# Reviewing an antibody Fv against an IS30-like helix-turn-helix protein

The target is a bacterial transposase IS30-like HTH domain-containing protein, or possibly one domain of it.

Target sequence: MATYPSLVKKRMRTFYRSLNERDRRHYAAIEALKLGHGGIGYISQVLGCDQKTISREITELESDIEPSDPLRKKEEAVNA

Starting antibody Fv: VH: EVQLQQSGPELVKPGASVKMSCKASGYTFTRRFMHWVKQKPGQGLEWIGYIIPFTGEPKYNEKFKGKATLTSDKSSSTAYMELSSLTSEDSAVYYCARGFVLSYWGQGTLVTVSA VL: DIVMTQSPATLSVTPGDRVSLSCRASQSVEKNLHWYRQKSHESPRLLIKYASTLMSGIPSRFSGSGSGSDFTLSINSVEPEDVGVYYCQNGPPLPYTFGSGTKLEIK

Predicted starting complex, target first:
Amino acid sequence: MATYPSLVKKRMRTFYRSLNERDRRHYAAIEALKLGHGGIGYISQVLGCDQKTISREITELESDIEPSDPLRKKEEAVNA
Amino acid sequence: EVQLQQSGPELVKPGASVKMSCKASGYTFTRRFMHWVKQKPGQGLEWIGYIIPFTGEPKYNEKFKGKATLTSDKSSSTAYMELSSLTSEDSAVYYCARGFVLSYWGQGTLVTVSA
Amino acid sequence: DIVMTQSPATLSVTPGDRVSLSCRASQSVEKNLHWYRQKSHESPRLLIKYASTLMSGIPSRFSGSGSGSDFTLSINSVEPEDVGVYYCQNGPPLPYTFGSGTKLEIK
Repeated sequence: MATYPSLVKKRMRTFYRSLNERDRRHYAAIEALKLGHGGIGYISQVLGCDQKTISREITELESDIEPSDPLRKKEEAVNA
Repeated sequence: EVQLQQSGPELVKPGASVKMSCKASGYTFTRRFMHWVKQKPGQGLEWIGYIIPFTGEPKYNEKFKGKATLTSDKSSSTAYMELSSLTSEDSAVYYCARGFVLSYWGQGTLVTVSA
Repeated sequence: DIVMTQSPATLSVTPGDRVSLSCRASQSVEKNLHWYRQKSHESPRLLIKYASTLMSGIPSRFSGSGSGSDFTLSINSVEPEDVGVYYCQNGPPLPYTFGSGTKLEIK
């Protein structure tokens, strides 16, 4: 898994902070999916967001179902 | 209520380019991937690639790099595919399909490449 | 690239028959296998995602099973409306690839 340069991480954090909570979760999930194995942990570290939140959003993306809570996904089983 | 409305059929000459559209409604456009799929007449399905409308990033099947260009416009909830340097092998129906799994499909755009 | 092999290529049946369509992946795809039906002159329709999850609005006579590299779509009592070409598709990983299809016909 690739390590991003400091400048890239700073730009990602700036973009992340500009987003509302729903879009923050979505952005983190997309970035974690791009990295594959270990991506959830790395993106959690880069963006400062919870790994379980990223995992739930990835599961939602994989399910292809519109979320029932537009601001925050309801609790789901954590996917390893 | 998810709908993907594709642009109409195209009749084009070899060597030209064509750009087709897929307008999405019934969901938040930026929250789902948009895929494109090729089907030659009487043949099976071939995945071209997807675009992530949230970031604007495309991903291509290697077979279609240099042939297809995927873009999107968040403000109009529309995905686009451009095919370049057309040949008779590009004559097909082209579908857009939404989701991580291809759960919703457009009606298809017929492209006919004829001298 | 993962090659998806479907068999049989064509299946001719009588209404009421139980049928099984096979899909084999050239390497394990875990449960990342999805089934579509395409009726004549229509777009494909997703029937089953992740090997066994039936999509909303699909009749309960459809079911899917398997994991790894061997997958089956079953129709426990074929109806005339079930005619069409059935495709399996892997993904992830990329690239997404489709099988060559099984054409289901009614005698």

The site combines a helical face, including target His26, Tyr27, Ile30 and Leu33, with an acidic stretch carrying Glu62, Asp64 and Glu66. Binder residues are marked HC for heavy chain or LC for light chain and numbered sequentially along each. All structures and outcomes here come from computational prediction of the interface, and none is measured. The starting Fv is the first lead.

## Lysine in place of HC Tyr27, asparagine in place of HC Val101

HC Tyr27 rests against target Glu66, and HC Val101 grazes target Asp64. The design ranks lower. HC Lys27 hardly reaches target Glu66, while HC Asn101 hydrogen-bonds to target Glu62. The binder shifts, and its new contacts apparently fail to repay losses at target Phe15, His26 and Glu66.

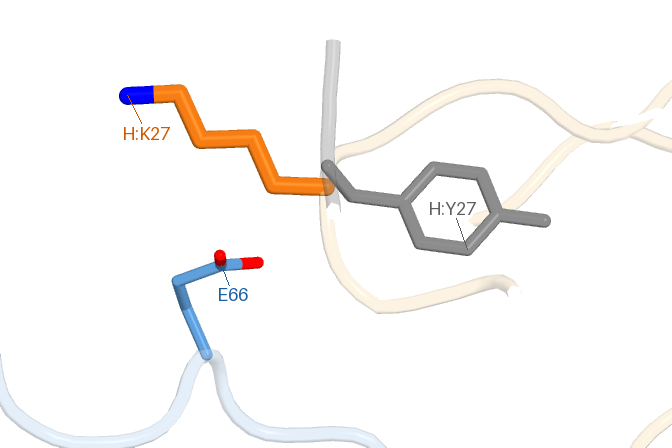
Lysine (orange) in place of HC Tyr27 (gray), with target Glu66 (blue). Each close-up shows one of several predicted models, with close polar atoms joined by dashes; the description keeps to bonds found in a majority of the models.

## Lysine, proline and methionine in place of HC Arg31, Arg98 and Phe100

HC Arg31 forms a salt bridge with target Glu57, HC Arg98 pairs with target Asp64 and Glu66, and HC Phe100 lies against target Leu33 and Glu62. Predicted binding is weaker, with no reliable pose. Proline cannot replace arginine's salt bridges, which is one plausible cause.

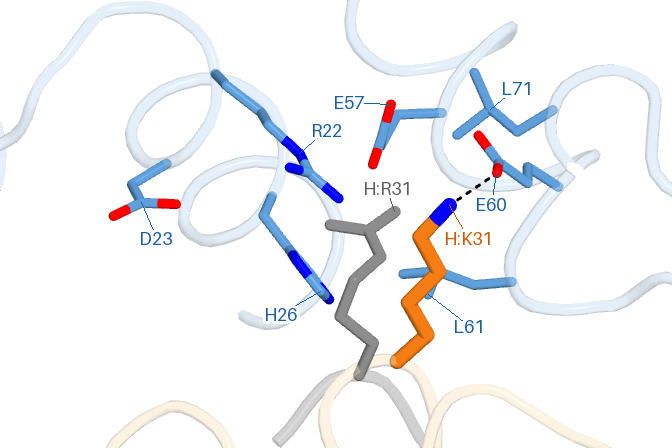
Lysine in place of HC Arg31, with target Arg22, His26 and Glu57.

## Asparagine in place of HC Tyr27, arginine in place of HC Phe54

HC Tyr27 contacts target Glu66, while HC Phe54 nestles among target Phe15, Leu19, Asp23, His26, Tyr27 and Ile30. The pair is predicted to be severely damaging. The binder's placement is uncertain, but this largely hydrophobic pocket probably resists a buried charge.

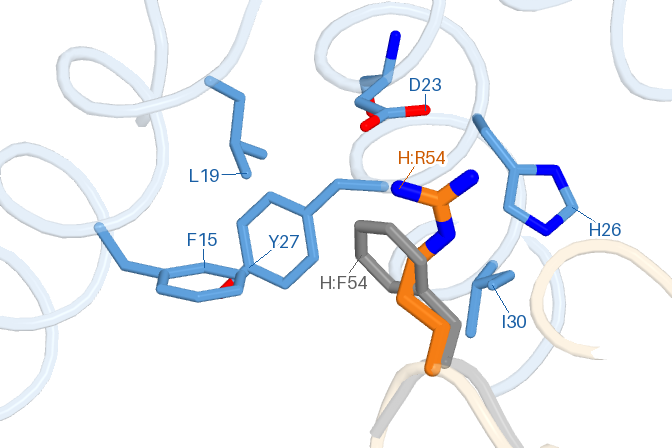
Arginine in place of HC Phe54, overlaid on the earlier pose with target Phe15, His26, Tyr27 and Ile30.

## Aspartate in place of HC Glu57, alanine in place of HC Val101

HC Glu57 pairs with target Lys34 near the like-charged target Glu31, and HC Val101 skims target Asp64. Computed binding goes up, making this the current lead.

HC Asp57 keeps both charged neighbors. The backbones of HC Ala101 and Phe100 now hydrogen-bond to target Asp64, and HC Phe33 meets target Ile30. A smaller side chain may let the loop settle closer, though neither change is tested alone.

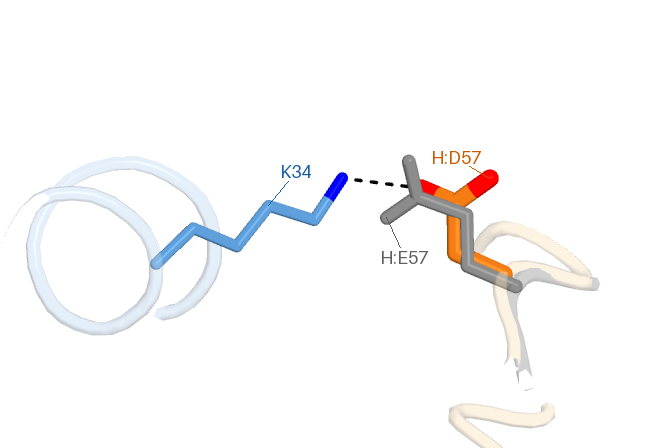
Aspartate in place of HC Glu57, with target Lys34.

## Arginine, valine and histidine in place of HC Tyr27, Phe33 and Phe100

HC Tyr27 touches target Glu66, HC Phe33 covers target Ile30, and HC Phe100 sits against target Leu33, Leu61 and Glu62. The design ranks far below the current lead and cannot be placed reliably. Losing so much hydrophobic ring surface is a likely reason.

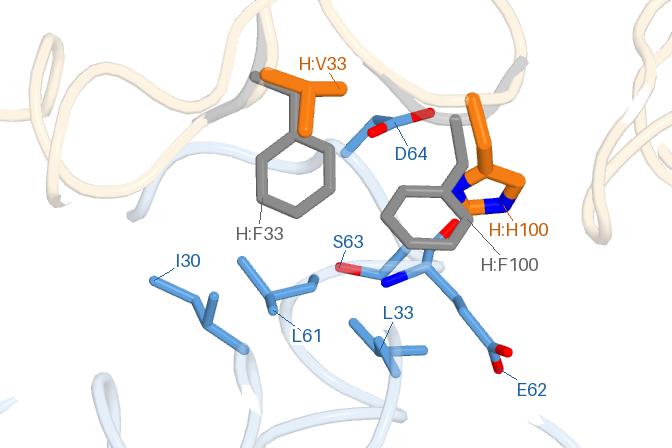
Histidine and valine in place of HC Phe100 and Phe33, overlaid on the earlier pose with target Ile30, Leu33 and Leu61.

## Valine in place of HC Gly99, phenylalanine in place of LC Tyr50

HC Gly99 brushes target Asp64. LC Tyr50 leans on target Glu62 and hydrogen-bonds to its backbone. Together the changes are predicted to destabilize the complex greatly, leaving the pose unresolved. Valine may crowd the loop, and phenylalanine lacks the hydroxyl for that bond.

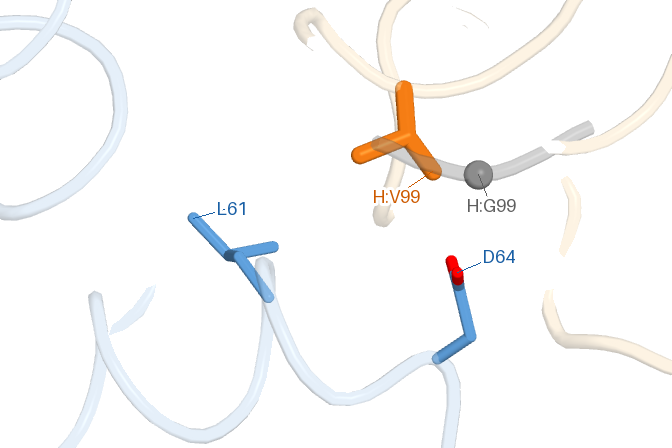
Valine in place of HC Gly99, with target Leu61 and Asp64.

## Aspartate in place of HC Ser103, proline in place of HC Tyr104

HC Ser103 hydrogen-bonds to target Asp64, which HC Tyr104 only grazes. Computed binding goes down. Neither new residue holds a contact, and HC Arg98 loses its bond to the target Asp64 backbone. Charge repulsion and a loop constrained by proline could both contribute.

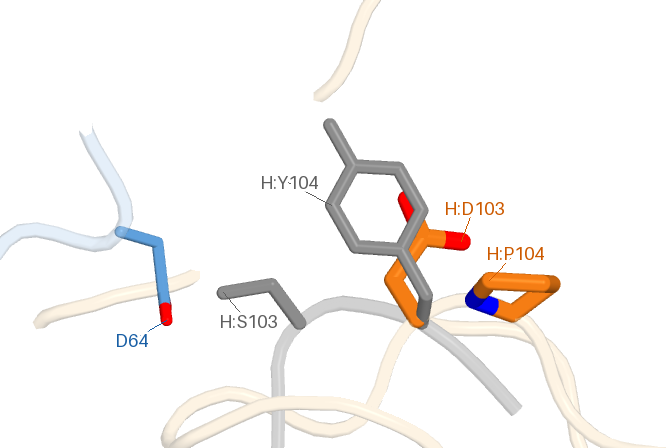
Aspartate and proline in place of HC Ser103 and Tyr104, with target Asp64.

## Tyrosine in place of HC Ile52, arginine in place of HC Thr55

On the helical face, HC Ile52 meets target Ile30 and HC Thr55 meets target Tyr27. Predicted binding is much weaker, and no dependable pose emerges. Both replacements are larger and may crowd the surface around HC Phe54.

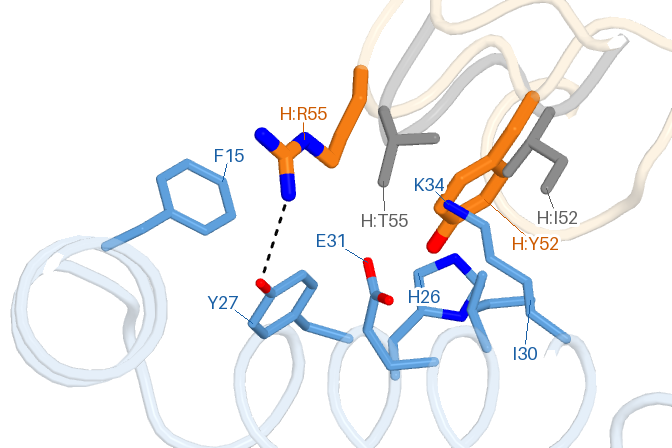
Tyrosine and arginine in place of HC Ile52 and Thr55, with target Tyr27 and Ile30.

## Aspartate, isoleucine and asparagine in place of HC Ile52, Leu102 and Ser103

HC Ile52 covers target Ile30, while target Asp64 has a glancing contact with HC Leu102 and a hydrogen bond from HC Ser103. This design ranks far lower. Its geometry is uncertain, but a carboxylate facing the nonpolar target Ile30 is probably costly.

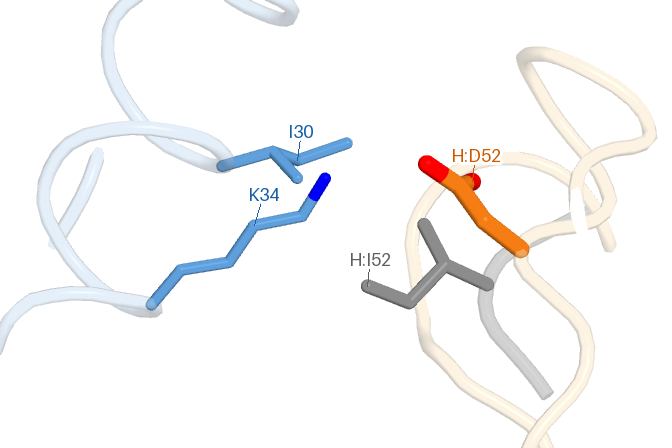
Aspartate in place of HC Ile52, with target Ile30 and Lys34.

## Isoleucine in place of HC Phe100, methionine in place of HC Leu102

HC Phe100 spans target Leu33, Leu61 and Glu62, and its backbone bonds to target Asp64, which HC Leu102 just reaches. The changes are predicted to be damaging. In a shifted pose, HC Ile100 retains only target Leu33, and HC Met102 has no lasting contact. Isoleucine branches close to the backbone, which may fit poorly here.

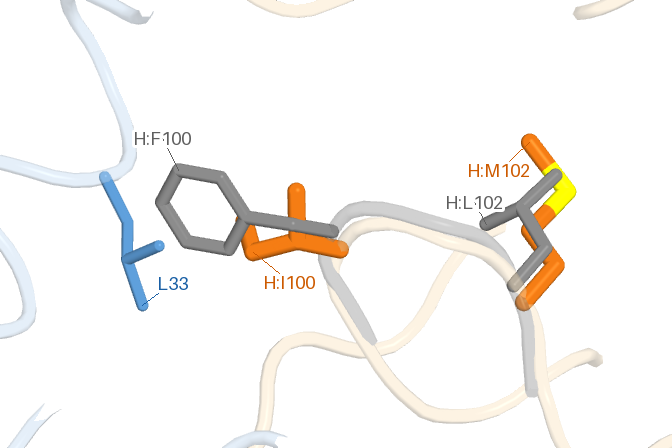
Isoleucine and methionine in place of HC Phe100 and Leu102, with target Leu33 and the old binder overlaid on the new pose.

## Threonine, isoleucine and glycine in place of LC Ser52, Pro93 and Pro95

None of the original residues contacts the target consistently. Predicted binding weakens. The replacements also stay clear, yet HC contacts with target Arg22, Lys34 and Asp64 loosen. Local contacts do not explain this, though a more flexible LC loop might act indirectly.

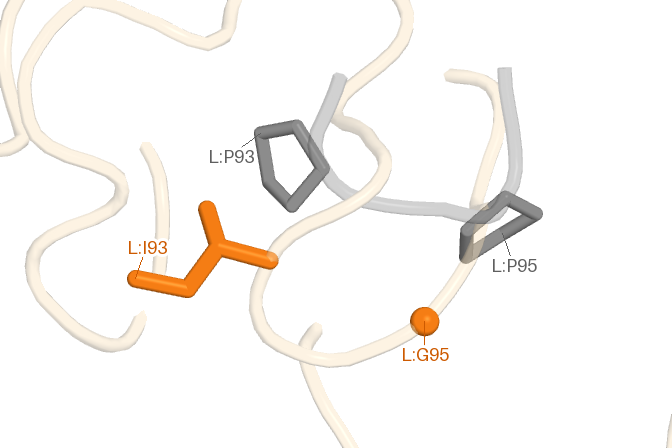
Isoleucine and glycine in place of LC Pro93 and Pro95, with no target residue near enough to draw.

## Lysine, isoleucine and phenylalanine in place of HC Arg32, Phe33 and Gly99

HC Arg32 pairs with target Glu66 and bonds to the target Ile65 backbone. HC Phe33 rests on target Ile30, and HC Gly99 skims target Asp64. Computed binding drops sharply, without a trustworthy pose. As with valine earlier, HC position 99 may lack room for a side chain, although the other changes could share the blame.

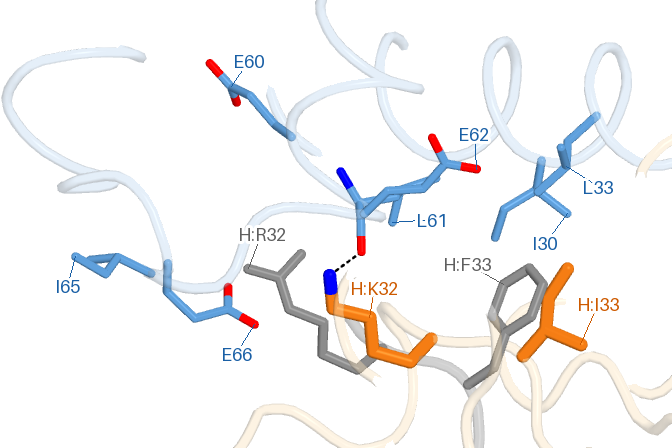
Lysine and isoleucine in place of HC Arg32 and Phe33, with target Ile30, Ile65 and Glu66.

## Leucine, isoleucine and glutamine in place of HC Phe100, LC Pro93 and LC Leu94

HC Phe100 lies against target Leu33, Leu61 and Glu62, while the LC residues have no regular partner. The combination is predicted to be advantageous and becomes the current lead.

HC Leu100 preserves that packing, LC Ile93 brushes target Gly36, and LC Lys49 takes over from LC Tyr50 in bonding to the target Glu62 backbone. The backbone bonds from HC positions 100 and 101 to target Asp64 disappear. Leucine seems to fit this patch better than isoleucine, but the gain cannot be assigned to it alone.

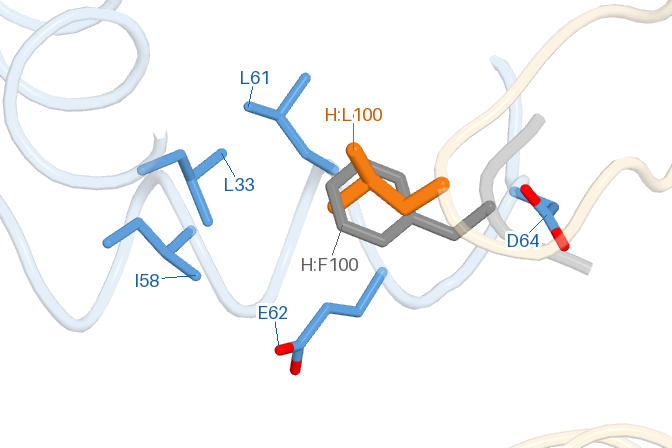
Leucine in place of HC Phe100, with target Leu33, Leu61 and Glu62.

## Lysine, glutamine and asparagine in place of LC Asn32, Met55 and Pro92

LC Asn32 has no stable contact, LC Met55 grazes target Asp64, and LC Pro92 grazes target Leu33. The changes are predicted to be tolerated, ranking about level, so the current lead stays. LC Lys32 only just reaches target Glu62, the other replacements hold no contact, and LC Lys49 loses its bond to target Glu62. These peripheral positions seem to contribute little.

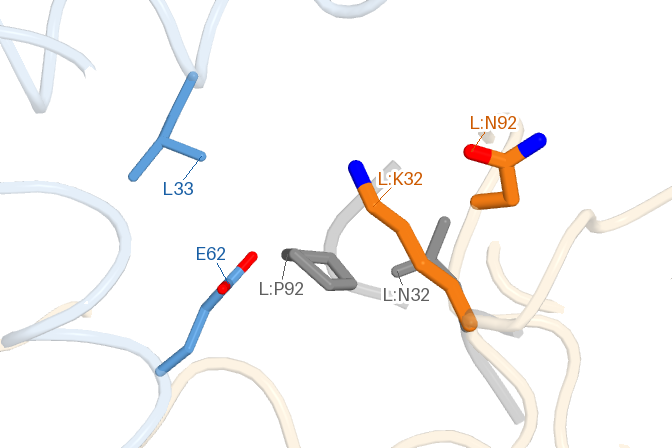
Lysine and asparagine in place of LC Asn32 and Pro92, with target Leu33 and Glu62.

## Valine, tyrosine and asparagine in place of HC Thr30, Ile52 and Asp57

The HC Thr30 backbone bonds to target His26, HC Ile52 touches target Ile30 and Lys34, and HC Asp57 pairs with that lysine. The design ranks much lower and has no well-defined pose. Tyrosine may again be too bulky, and neutral asparagine cannot form the salt bridge.

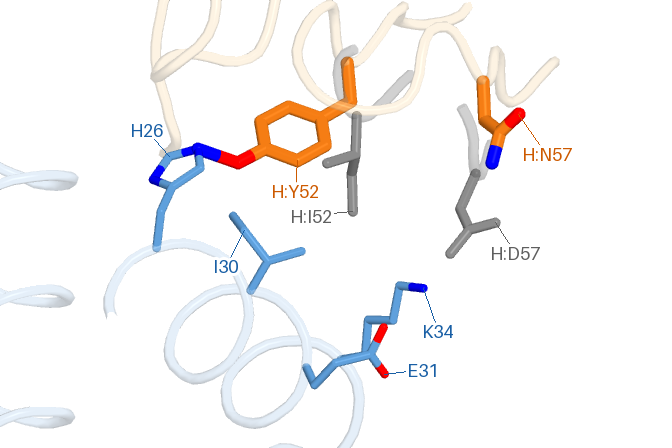
Tyrosine and asparagine in place of HC Ile52 and Asp57, with target Ile30 and Lys34.

## Phenylalanine in place of HC Leu102, glutamine in place of LC Met55

In the current lead, HC Leu102 has no persistent target contact and LC Met55 lightly touches target Asp64. Computed binding goes down steeply.

Contacts at both positions are unchanged, but HC Arg98 loses its salt bridge to target Glu66, and HC Arg32 moves from target Ile65 to Leu61. The same glutamine appears in a tolerated design, so an indirect effect of phenylalanine on the loop is the likelier cause.

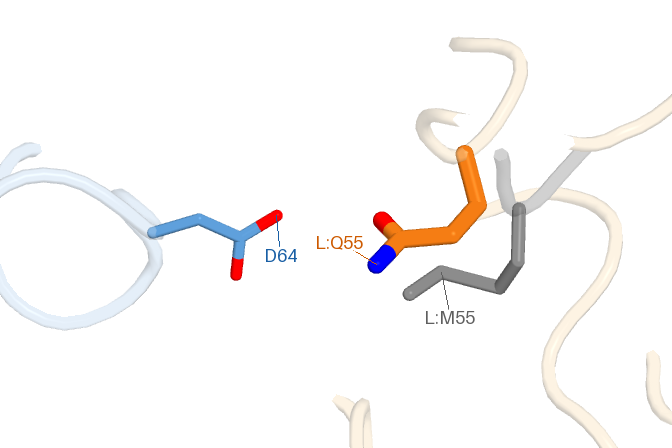
Glutamine in place of LC Met55, with target Asp64.

## Tyrosine, tryptophan and phenylalanine in place of HC Phe33, Thr55 and Leu100

HC Phe33 meets target Ile30, HC Thr55 meets target Tyr27, and HC Leu100 covers target Leu33, Leu61 and Glu62. This set is predicted to destabilize the complex severely, and the pose is uncertain. Earlier leads accommodate HC Phe100, so suspicion falls on the bulky tryptophan or the added hydroxyl.

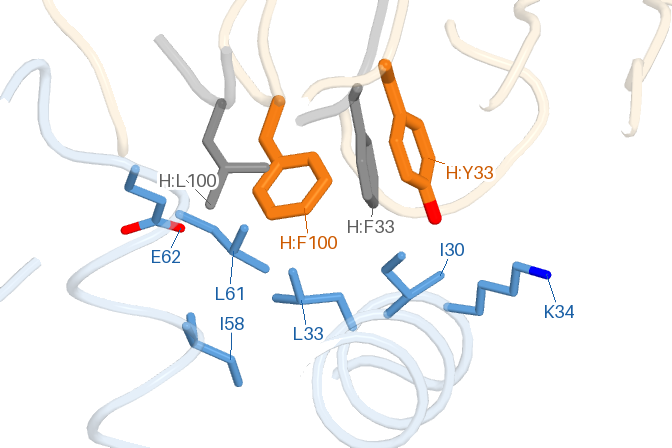
Phenylalanine and tyrosine in place of HC Leu100 and Phe33, with target Ile30, Leu33 and Leu61.

## Isoleucine, asparagine and leucine in place of LC Val29, Pro92 and Pro95

LC Pro92 skims target Leu33, while LC Val29 and Pro95 have no sustained contact. Predicted binding is stronger, and the design becomes the current lead. None of the new residues engages the target steadily, but LC Ile93 now rests on target Leu33. Replacing the nearby prolines may reshape the loop to allow this.

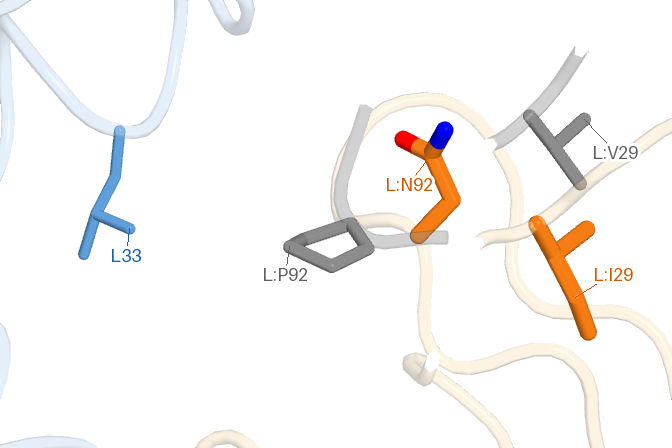
Asparagine and isoleucine in place of LC Pro92 and Val29, with target Leu33.

## The resulting design and what the predictions favor

This last design is the best overall, with predicted binding far stronger than at the start. It carries HC Asp57, Leu100 and Ala101 with LC Ile29, Asn92, Ile93, Gln94 and Leu95, and its interface is modelled confidently.

Final sequence: VH: EVQLQQSGPELVKPGASVKMSCKASGYTFTRRFMHWVKQKPGQGLEWIGYIIPFTGDPKYNEKFKGKATLTSDKSSSTAYMELSSLTSEDSAVYYCARGLALSYWGQGTLVTVSA VL: DIVMTQSPATLSVTPGDRVSLSCRASQSIEKNLHWYRQKSHESPRLLIKYASTLMSGIPSRFSGSGSGSDFTLSINSVEPEDVGVYYCQNGNIQLYTFGSGTKLEIK

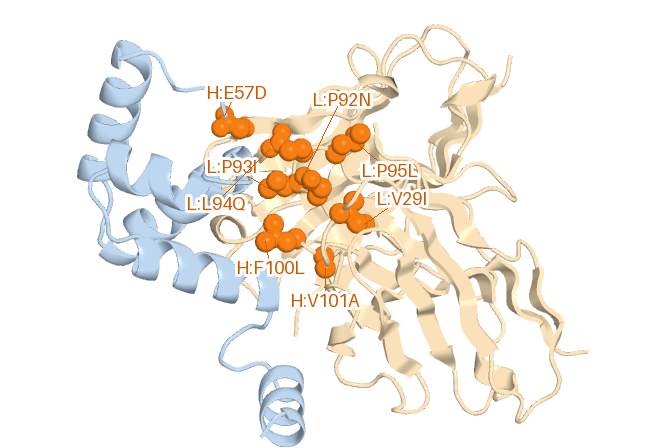
The final complex, with the target pale blue, the binder pale orange and side chains that differ from the start as orange spheres.

On the helical face, the predictions favor closely fitted, mostly nonpolar side chains. Aromatic HC Phe54 fills the main pocket, HC Phe33 and Ile52 cover target Ile30, and compact HC Thr55 meets target Tyr27. HC Leu100 spans target Leu33 and Leu61, with LC Ile93 also reaching Leu33.

Around that core, they favor complementary charges and hydrogen bonds. HC Arg32 and Arg98 pair with target Asp64 and Glu66, HC Arg31 with target Glu57, and HC Asp57 with target Lys34. HC Ser103 bonds to target Asp64, while LC Lys49 and Gln94 bond to the target backbone.

The predictions disfavor charge at HC positions 52 and 54, extra bulk at HC positions 52, 55, 99 and 102, an acid facing target Asp64, and loss of the interface arginines. Because every design combines changes, these preferences remain inferences. The computed gains come from conservative HC substitutions and adjustments at the LC edge, with the hydrophobic core and its surrounding salt bridges preserved.